Minibinder design against a CheW-like domain-containing protein from Bacillaceae

Target sequence: MFLMESTKNLTLNKQEYVVFELSDEYYCVKIDTLDKIIPTPLIRKVPNLPKYISGIIDFEEQIVPIIDLKERMKLPKTSGTEDFVLLFEHNDKLIGILADSIFELKETDVPPKKEFTYVSEHVRIFSDGTIRMDDKHFNKDRDSSEELVILLSIKKIYDIFKRELINNGTE

Starting binder sequence: VIDFGGGDGRSRQERRMERMSPYDRRLPRELRELYRTATTDEELEVILLSLFNPRVWEEYKRRRQ

In silico complex, binder last:
Amino acid sequence: MFLMESTKNLTLNKQEYVVFELSDEYYCVKIDTLDKIIPTPLIRKVPNLPKYISGIIDFEEQIVPIIDLKERMKLPKTSGTEDFVLLFEHNDKLIGILADSIFELKETDVPPKKEFTYVSEHVRIFSDGTIRMDDKHFNKDRDSSEELVILLSIKKIYDIFKRELINNGTE
Amino acid sequence: VIDFGGGDGRSRQERRMERMSPYDRRLPRELRELYRTATTDEELEVILLSLFNPRVWEEYKRRRQ
Repeated sequence: MFLMESTKNLTLNKQEYVVFELSDEYYCVKIDTLDKIIPTPLIRKVPNLPKYISGIIDFEEQIVPIIDLKERMKLPKTSGTEDFVLLFEHNDKLIGILADSIFELKETDVPPKKEFTYVSEHVRIFSDGTIRMDDKHFNKDRDSSEELVILLSIKKIYDIFKRELINNGTE
Repeated sequence: VIDFGGGDGRSRQERRMERMSPYDRRLPRELRELYRTATTDEELEVILLSLFNPRVWEEYKRRRQ
């Protein structure tokens, strides 16, 4: 019986996620593009643009647009207070996404599940699938027997935001 | 505040700005200057649109000459 060499192998596919809350549901993003999480500052509103564009802030000598995904994804309005901004870097630009709360940092070697058709198209267009969460982190008041968390794509969010911003401003 | 930046004491933004040419750094600086003095909805809209469409900034400046 040889027990000395059983498990020296490294897991090479570990990925870290930040799990956060929108409208009493959990979402996540890959940590690789996340610059900072800050308390939501005063946002200067910019009228005459799509409603989901909450406005702009001056952060670390850069003007940063702030995106309300609850509005864009048509999520239910709940008591969530949008207490945090997740600041992401993409294409040498910084963008901010409002979050109601920050739940946890999760590391896993299980790849995202790509097939999920039970969510609205308004959410699906921003998603790269789902990851499974340990269900002891969710109380039974959550209406899910499967602890799946929607993985949002910063690339998809950025591309749609930029397209909708530019089209609105040129028309 | 939770910071996911690098370990050399500079923010990701500072490192990004160092990689940019002086010309490329001019637009963000100009937009931030307008941001500090902006009092109208048009000015704020121009700032945001110009971040992602530089033609908006050039047209705005042209109209103000």

All structures and binding effects described here were computed, not measured.

1. R12K+Q13K+L51I binding outlook: predicted neutral. In the binder's first helix, K12 stayed against target D35 without the arginine's salt bridge, and hydrogen-bonded to the target backbone at L34 instead of D32. Binder K13 traded a hydrogen bond to target Q62 for a salt bridge with target E61. In helix 3, I51 kept contact with target I63 and added K93. The starting design remained the incumbent.

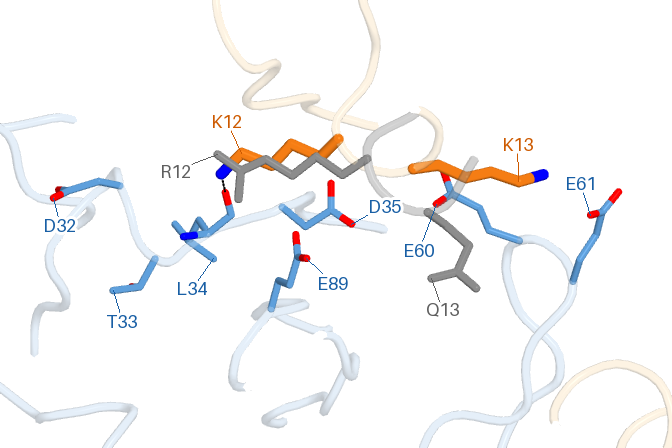
R12K+Q13K near target D32, L34, D35, E60 and E61, with old side chains gray, new ones orange and target residues blue. These views use one predicted model apiece and draw its polar contacts as dashes; some don't hold up in repeat predictions, and the text doesn't count them.

2. Annotation for E33R: predicted affinity-neutral. Neither side chain at this position in binder helix 2 made lasting contact with the target, which probably explained why reversing the charge mattered so little. The edit was dropped.

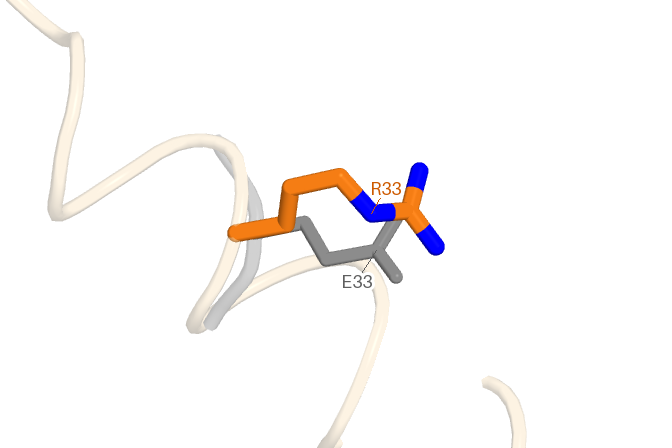
E33R, with no target residue near enough to be drawn.

3. Once F4M+R16A+L48F was introduced, modelled binding became neither tighter nor weaker. In the binder's opening loop, M4 lost the phenylalanine's contacts with target V18, K36 and I37 and its backbone hydrogen bond to target D35. Binder A16 gave up a salt bridge with target E89. In helix 3, the larger F48 added target V46 and I53 to the leucine's hydrophobic partners. Gains there may have offset the losses, but no edit was isolated. The incumbent stood.

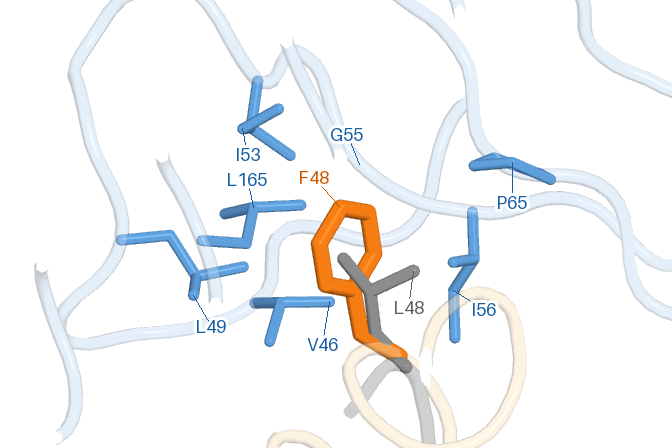
L48F among target V46, L49, I53, I56, P65 and L165.

4. With Q13K alone present, the binder's predicted grip on the target held. The lysine left target Q62 to form a salt bridge with target E61 and a hydrogen bond to the backbone of target E60. A positive charge suited that acidic loop, but binder R12 lost its salt bridge with target D35, perhaps cancelling the benefit. The design was set aside.

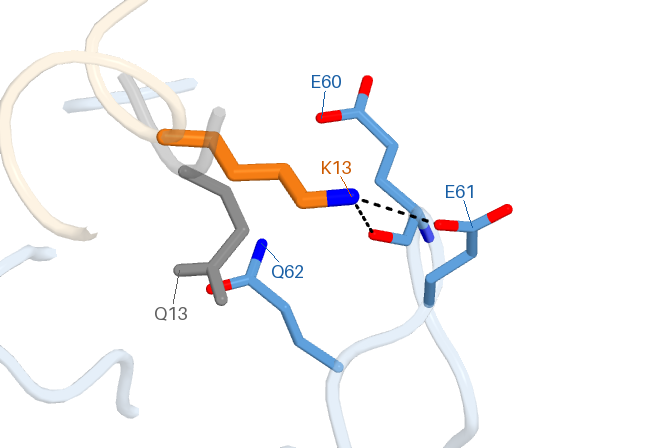
Q13K beside target E60, E61 and Q62.

5. I2N+L49K+F52W binding outlook: predicted strongly negative. Binder I2 had lain against target I37 and shared a backbone hydrogen bond with it, whereas the polar N2 made no lasting contact. In helix 3, K49 put a charged side chain beside hydrophobic target L165 and lost target G169. Binder W52 kept the phenylalanine's partners and added a hydrogen bond to target Y158. Loosening of the opening loop was a plausible cause, though the lysine's charge or the tryptophan's bulk could have contributed. All three edits were discarded.

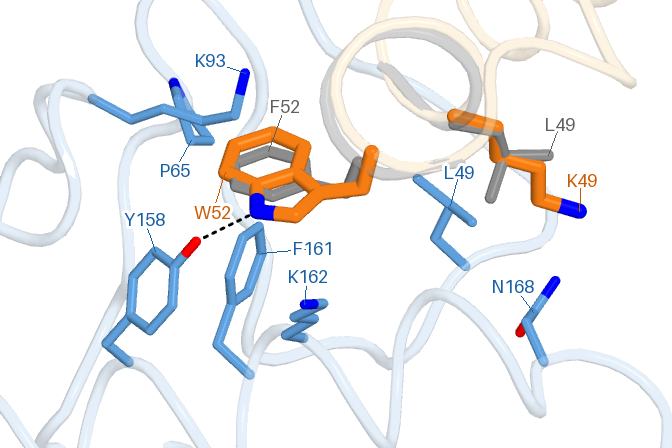
L49K+F52W near target P65, K93, Y158, F161 and K162.

6. Annotation for Q13K+E45Q+N53D: predicted affinity-enhancing. Binder K13 again paired with target E61. In helix 3, E45 had only grazed the target, while Q45 hydrogen-bonded to the backbone of target P47, its amide supplying a donor that a carboxylate lacks. Just past that helix, D53 settled against target I66's distant sequence counterpart near the C-terminus, I166, which the asparagine had only brushed. Since Q13K alone had been neutral, the gain probably involved one or both of the other edits. This design became the incumbent.

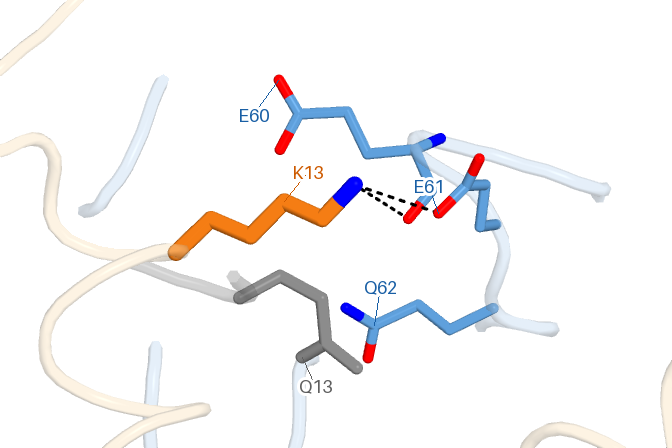
Q13K with target E60, E61 and Q62.

7. Once D3S was introduced, the binder was predicted to bind as well as the incumbent. The serine, in the opening loop, still touched target K36 but lost the salt bridge to it. It also removed a negative charge from beside target D35, so lost attraction and relieved repulsion may have balanced. Binder D3 was retained.

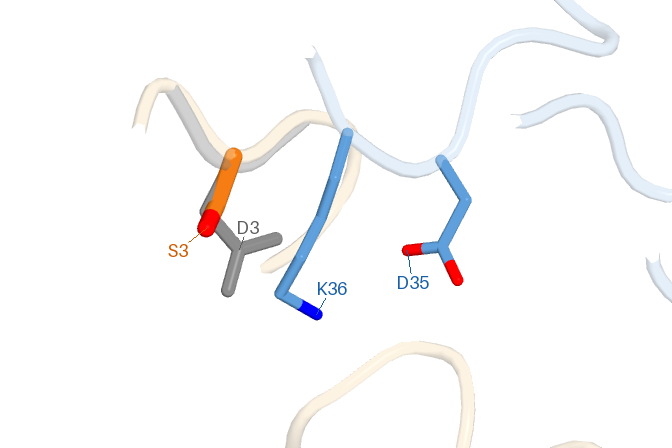
D3S beside target D35 and K36.

8. With R12K present, the computed hold on the target was about the same. Lysine preserved the hydrogen bonds to the target backbone at D32 and L34. The arginine's salt bridge with target E89 went, while binder R16 gained one with target D35. Either basic residue seemed to suit this acidic patch, and the incumbent stood.

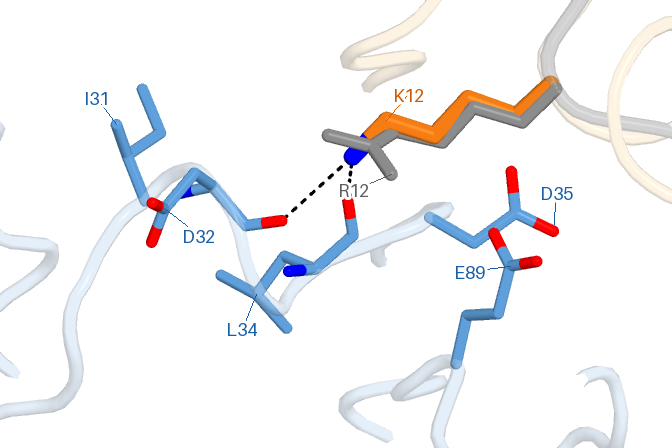
R12K near target D32, L34, D35 and E89.

9. R19V binding outlook: likely neutral, as modelled. In binder helix 1, R19 had formed salt bridges with target E89 and D92, and the short, uncharged valine scarcely reached the latter. Those bridges apparently added little, as is common when water competes for charged groups. The edit was not kept.

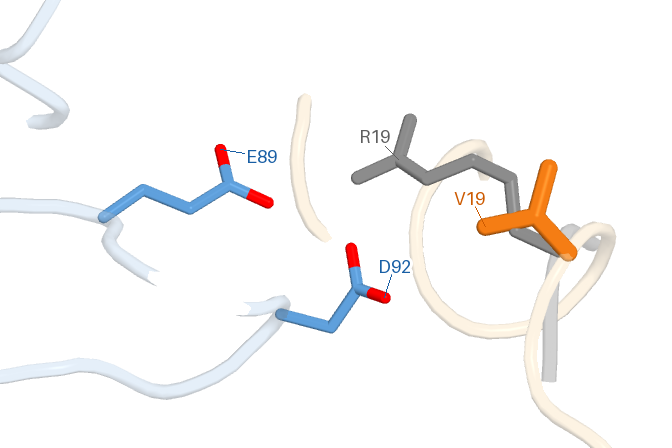
R19V opposite target E89 and D92.

10. Annotation for K13R: affinity-neutral by prediction. Arginine reproduced the lysine's salt bridge with target E61 and its hydrogen bond to the backbone of target E60. The larger charged group found no new partner, and binder K13 stayed.

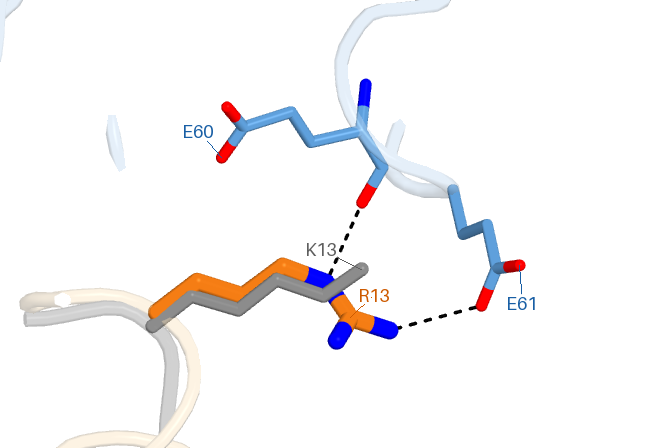
K13R beside target E60 and E61.

11. Once K13Q restored the starting residue, predicted binding was neither tighter nor weaker. Glutamine lost the salt bridge with target E61 but hydrogen-bonded to target Q62 and the E60 backbone. This strengthened the inference that design 6 owed its gain to E45Q, N53D or both. The incumbent kept its lysine.

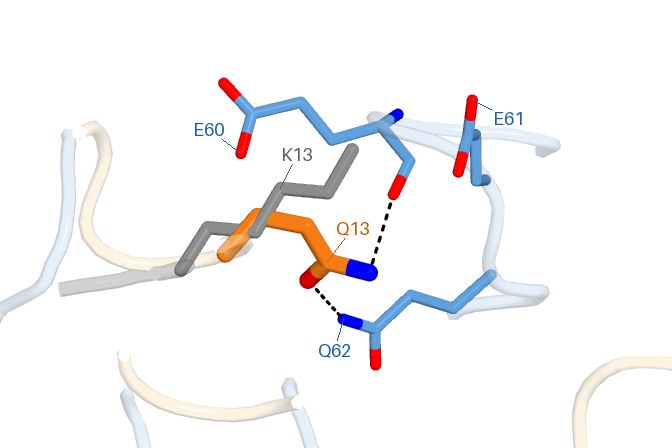
K13Q near target E60, E61 and Q62.

12. With R19D present, the binder's grip was expected to hold. Aspartate lost the salt bridges with target E89 and D92 and made no stable contact in their place. Together with the valine result, this suggested that binder position 19 contributed little. The incumbent was unchanged.

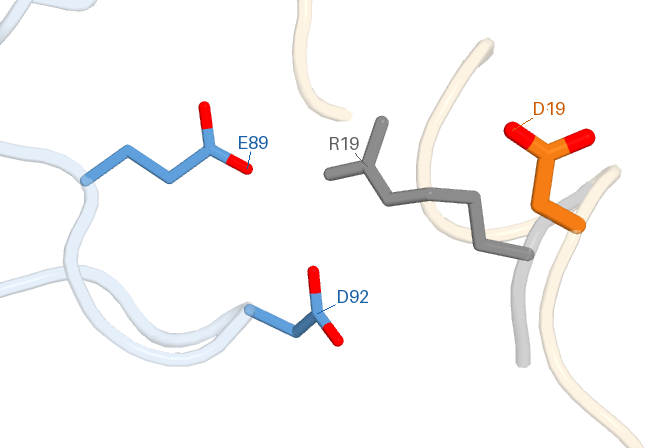
R19D with target E89 and D92.

13. P28V binding outlook: predicted positive. The proline in binder helix 2 had made no persistent target contact, whereas valine rested against target Q62. Elsewhere, binder R16 gained a salt bridge with target D35, and binder D3 no longer sat close to that like charge. The gain could have come from the new packing or from freeing the backbone of proline's constraint. The edit was carried into the new incumbent.

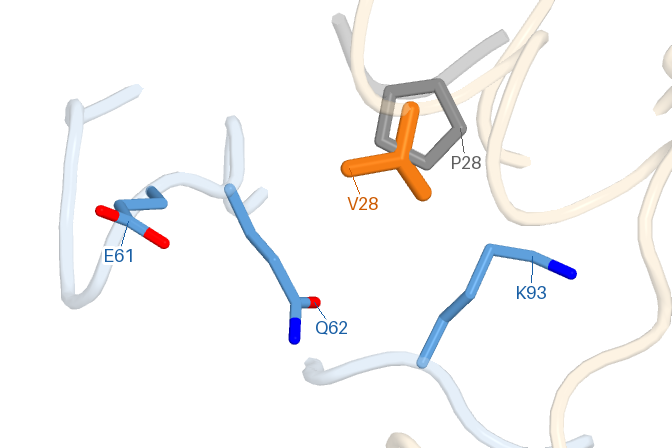
P28V near target E61, Q62 and K93.

14. Annotation for L51I: computed as affinity-neutral. In binder helix 3, isoleucine lay against target I63 and P65 just as leucine had. This hydrophobic spot appeared to accept either branching pattern, and the leucine stayed.

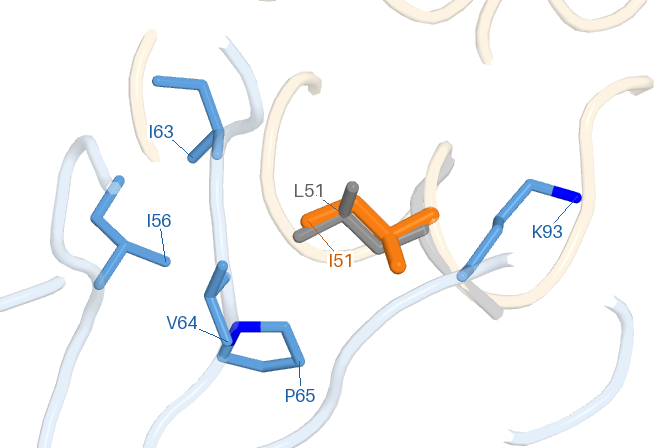
L51I among target I56, I63, V64, P65 and K93.

15. Once D8N+R12K+L48V was introduced, predicted affinity neither rose nor fell. Binder loop position 8 had no regular target partner before or after. Binder K12 kept the hydrogen bond to the target backbone at L34 but lost the one at D32. The smaller binder V48 still touched target V46 and L49 but no longer reached I53 or I56. The contacts did not explain why these losses cost so little. None of the edits was kept.

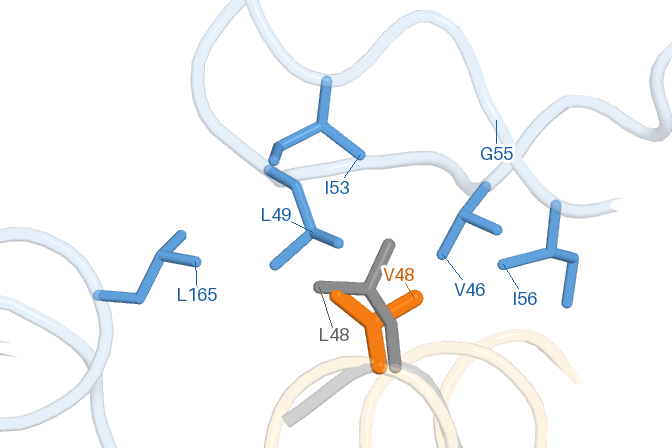
L48V near target V46, L49, I53 and I56.

16. With R12M+V28M+L31F present, the modelled hold on the target stayed level. Binder M12 touched target D35 but could not supply the arginine's hydrogen bonds. In helix 2, M28 reached target K93 as well as Q62, and F31 made firmer contact with target I63 than leucine had. Added packing may have compensated for the lost polar contacts. The incumbent stood.

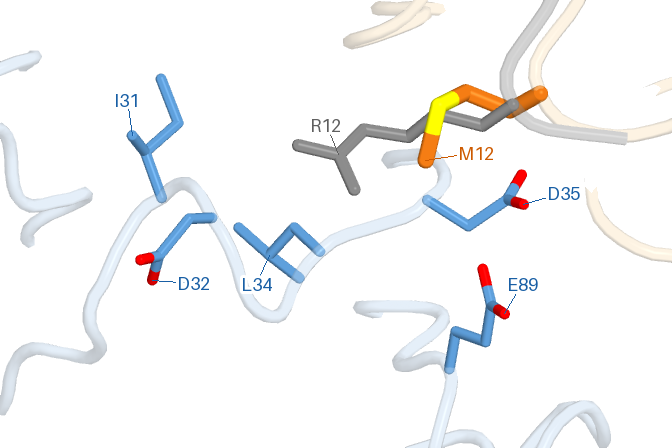
R12M near target D32, L34, D35 and E89.

The best design overall was design 13, which carried Q13K+P28V+E45Q+N53D and was predicted to bind better than the start, with a confidently modelled interface.

Final binder sequence: VIDFGGGDGRSRKERRMERMSPYDRRLVRELRELYRTATTDEELQVILLSLFDPRVWEEYKRRRQ

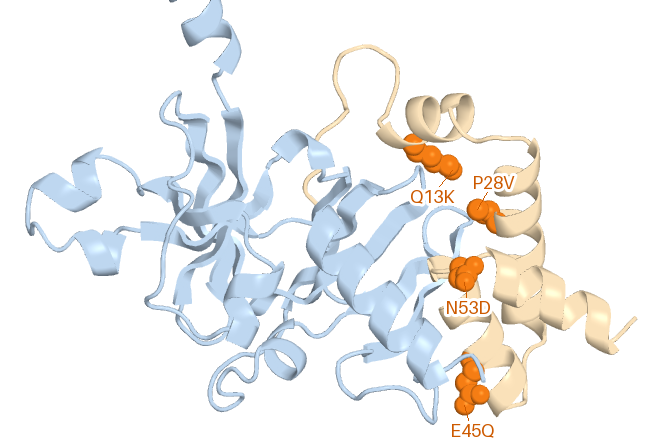
The whole final complex, with the target pale blue, the binder pale orange and the side chains of Q13K+P28V+E45Q+N53D as orange spheres.

The predictions favored a binder with two largely hydrophobic contact regions. In the opening loop, binder I2 and F4 paired their backbones with target I37 and D35, and F4 also lay against target V18, I31, L34 and L105. In helix 3, binder L44, I47, L48, L49, L51 and F52 covered a surface including target V46, I56, I63, P65 and L165. Binder R32 and Y35 adjoined this region, the arginine pairing with target D58, but neither was tested. Binder positions 48 and 51 accepted other nonpolar side chains, although 48 was only varied alongside other edits.

Predicted gains came with valine in place of proline at binder position 28, and with a hydrogen-bond donor, glutamine, at 45 together with aspartate at 53. Basic residues in helix 1 complemented the target's acidic patches, but binder positions 12, 13 and 19 all tolerated substitution. The change to avoid was the combination of a polar residue at binder position 2, a charge at 49 and a bulkier ring at 52, whose separate costs remained unknown.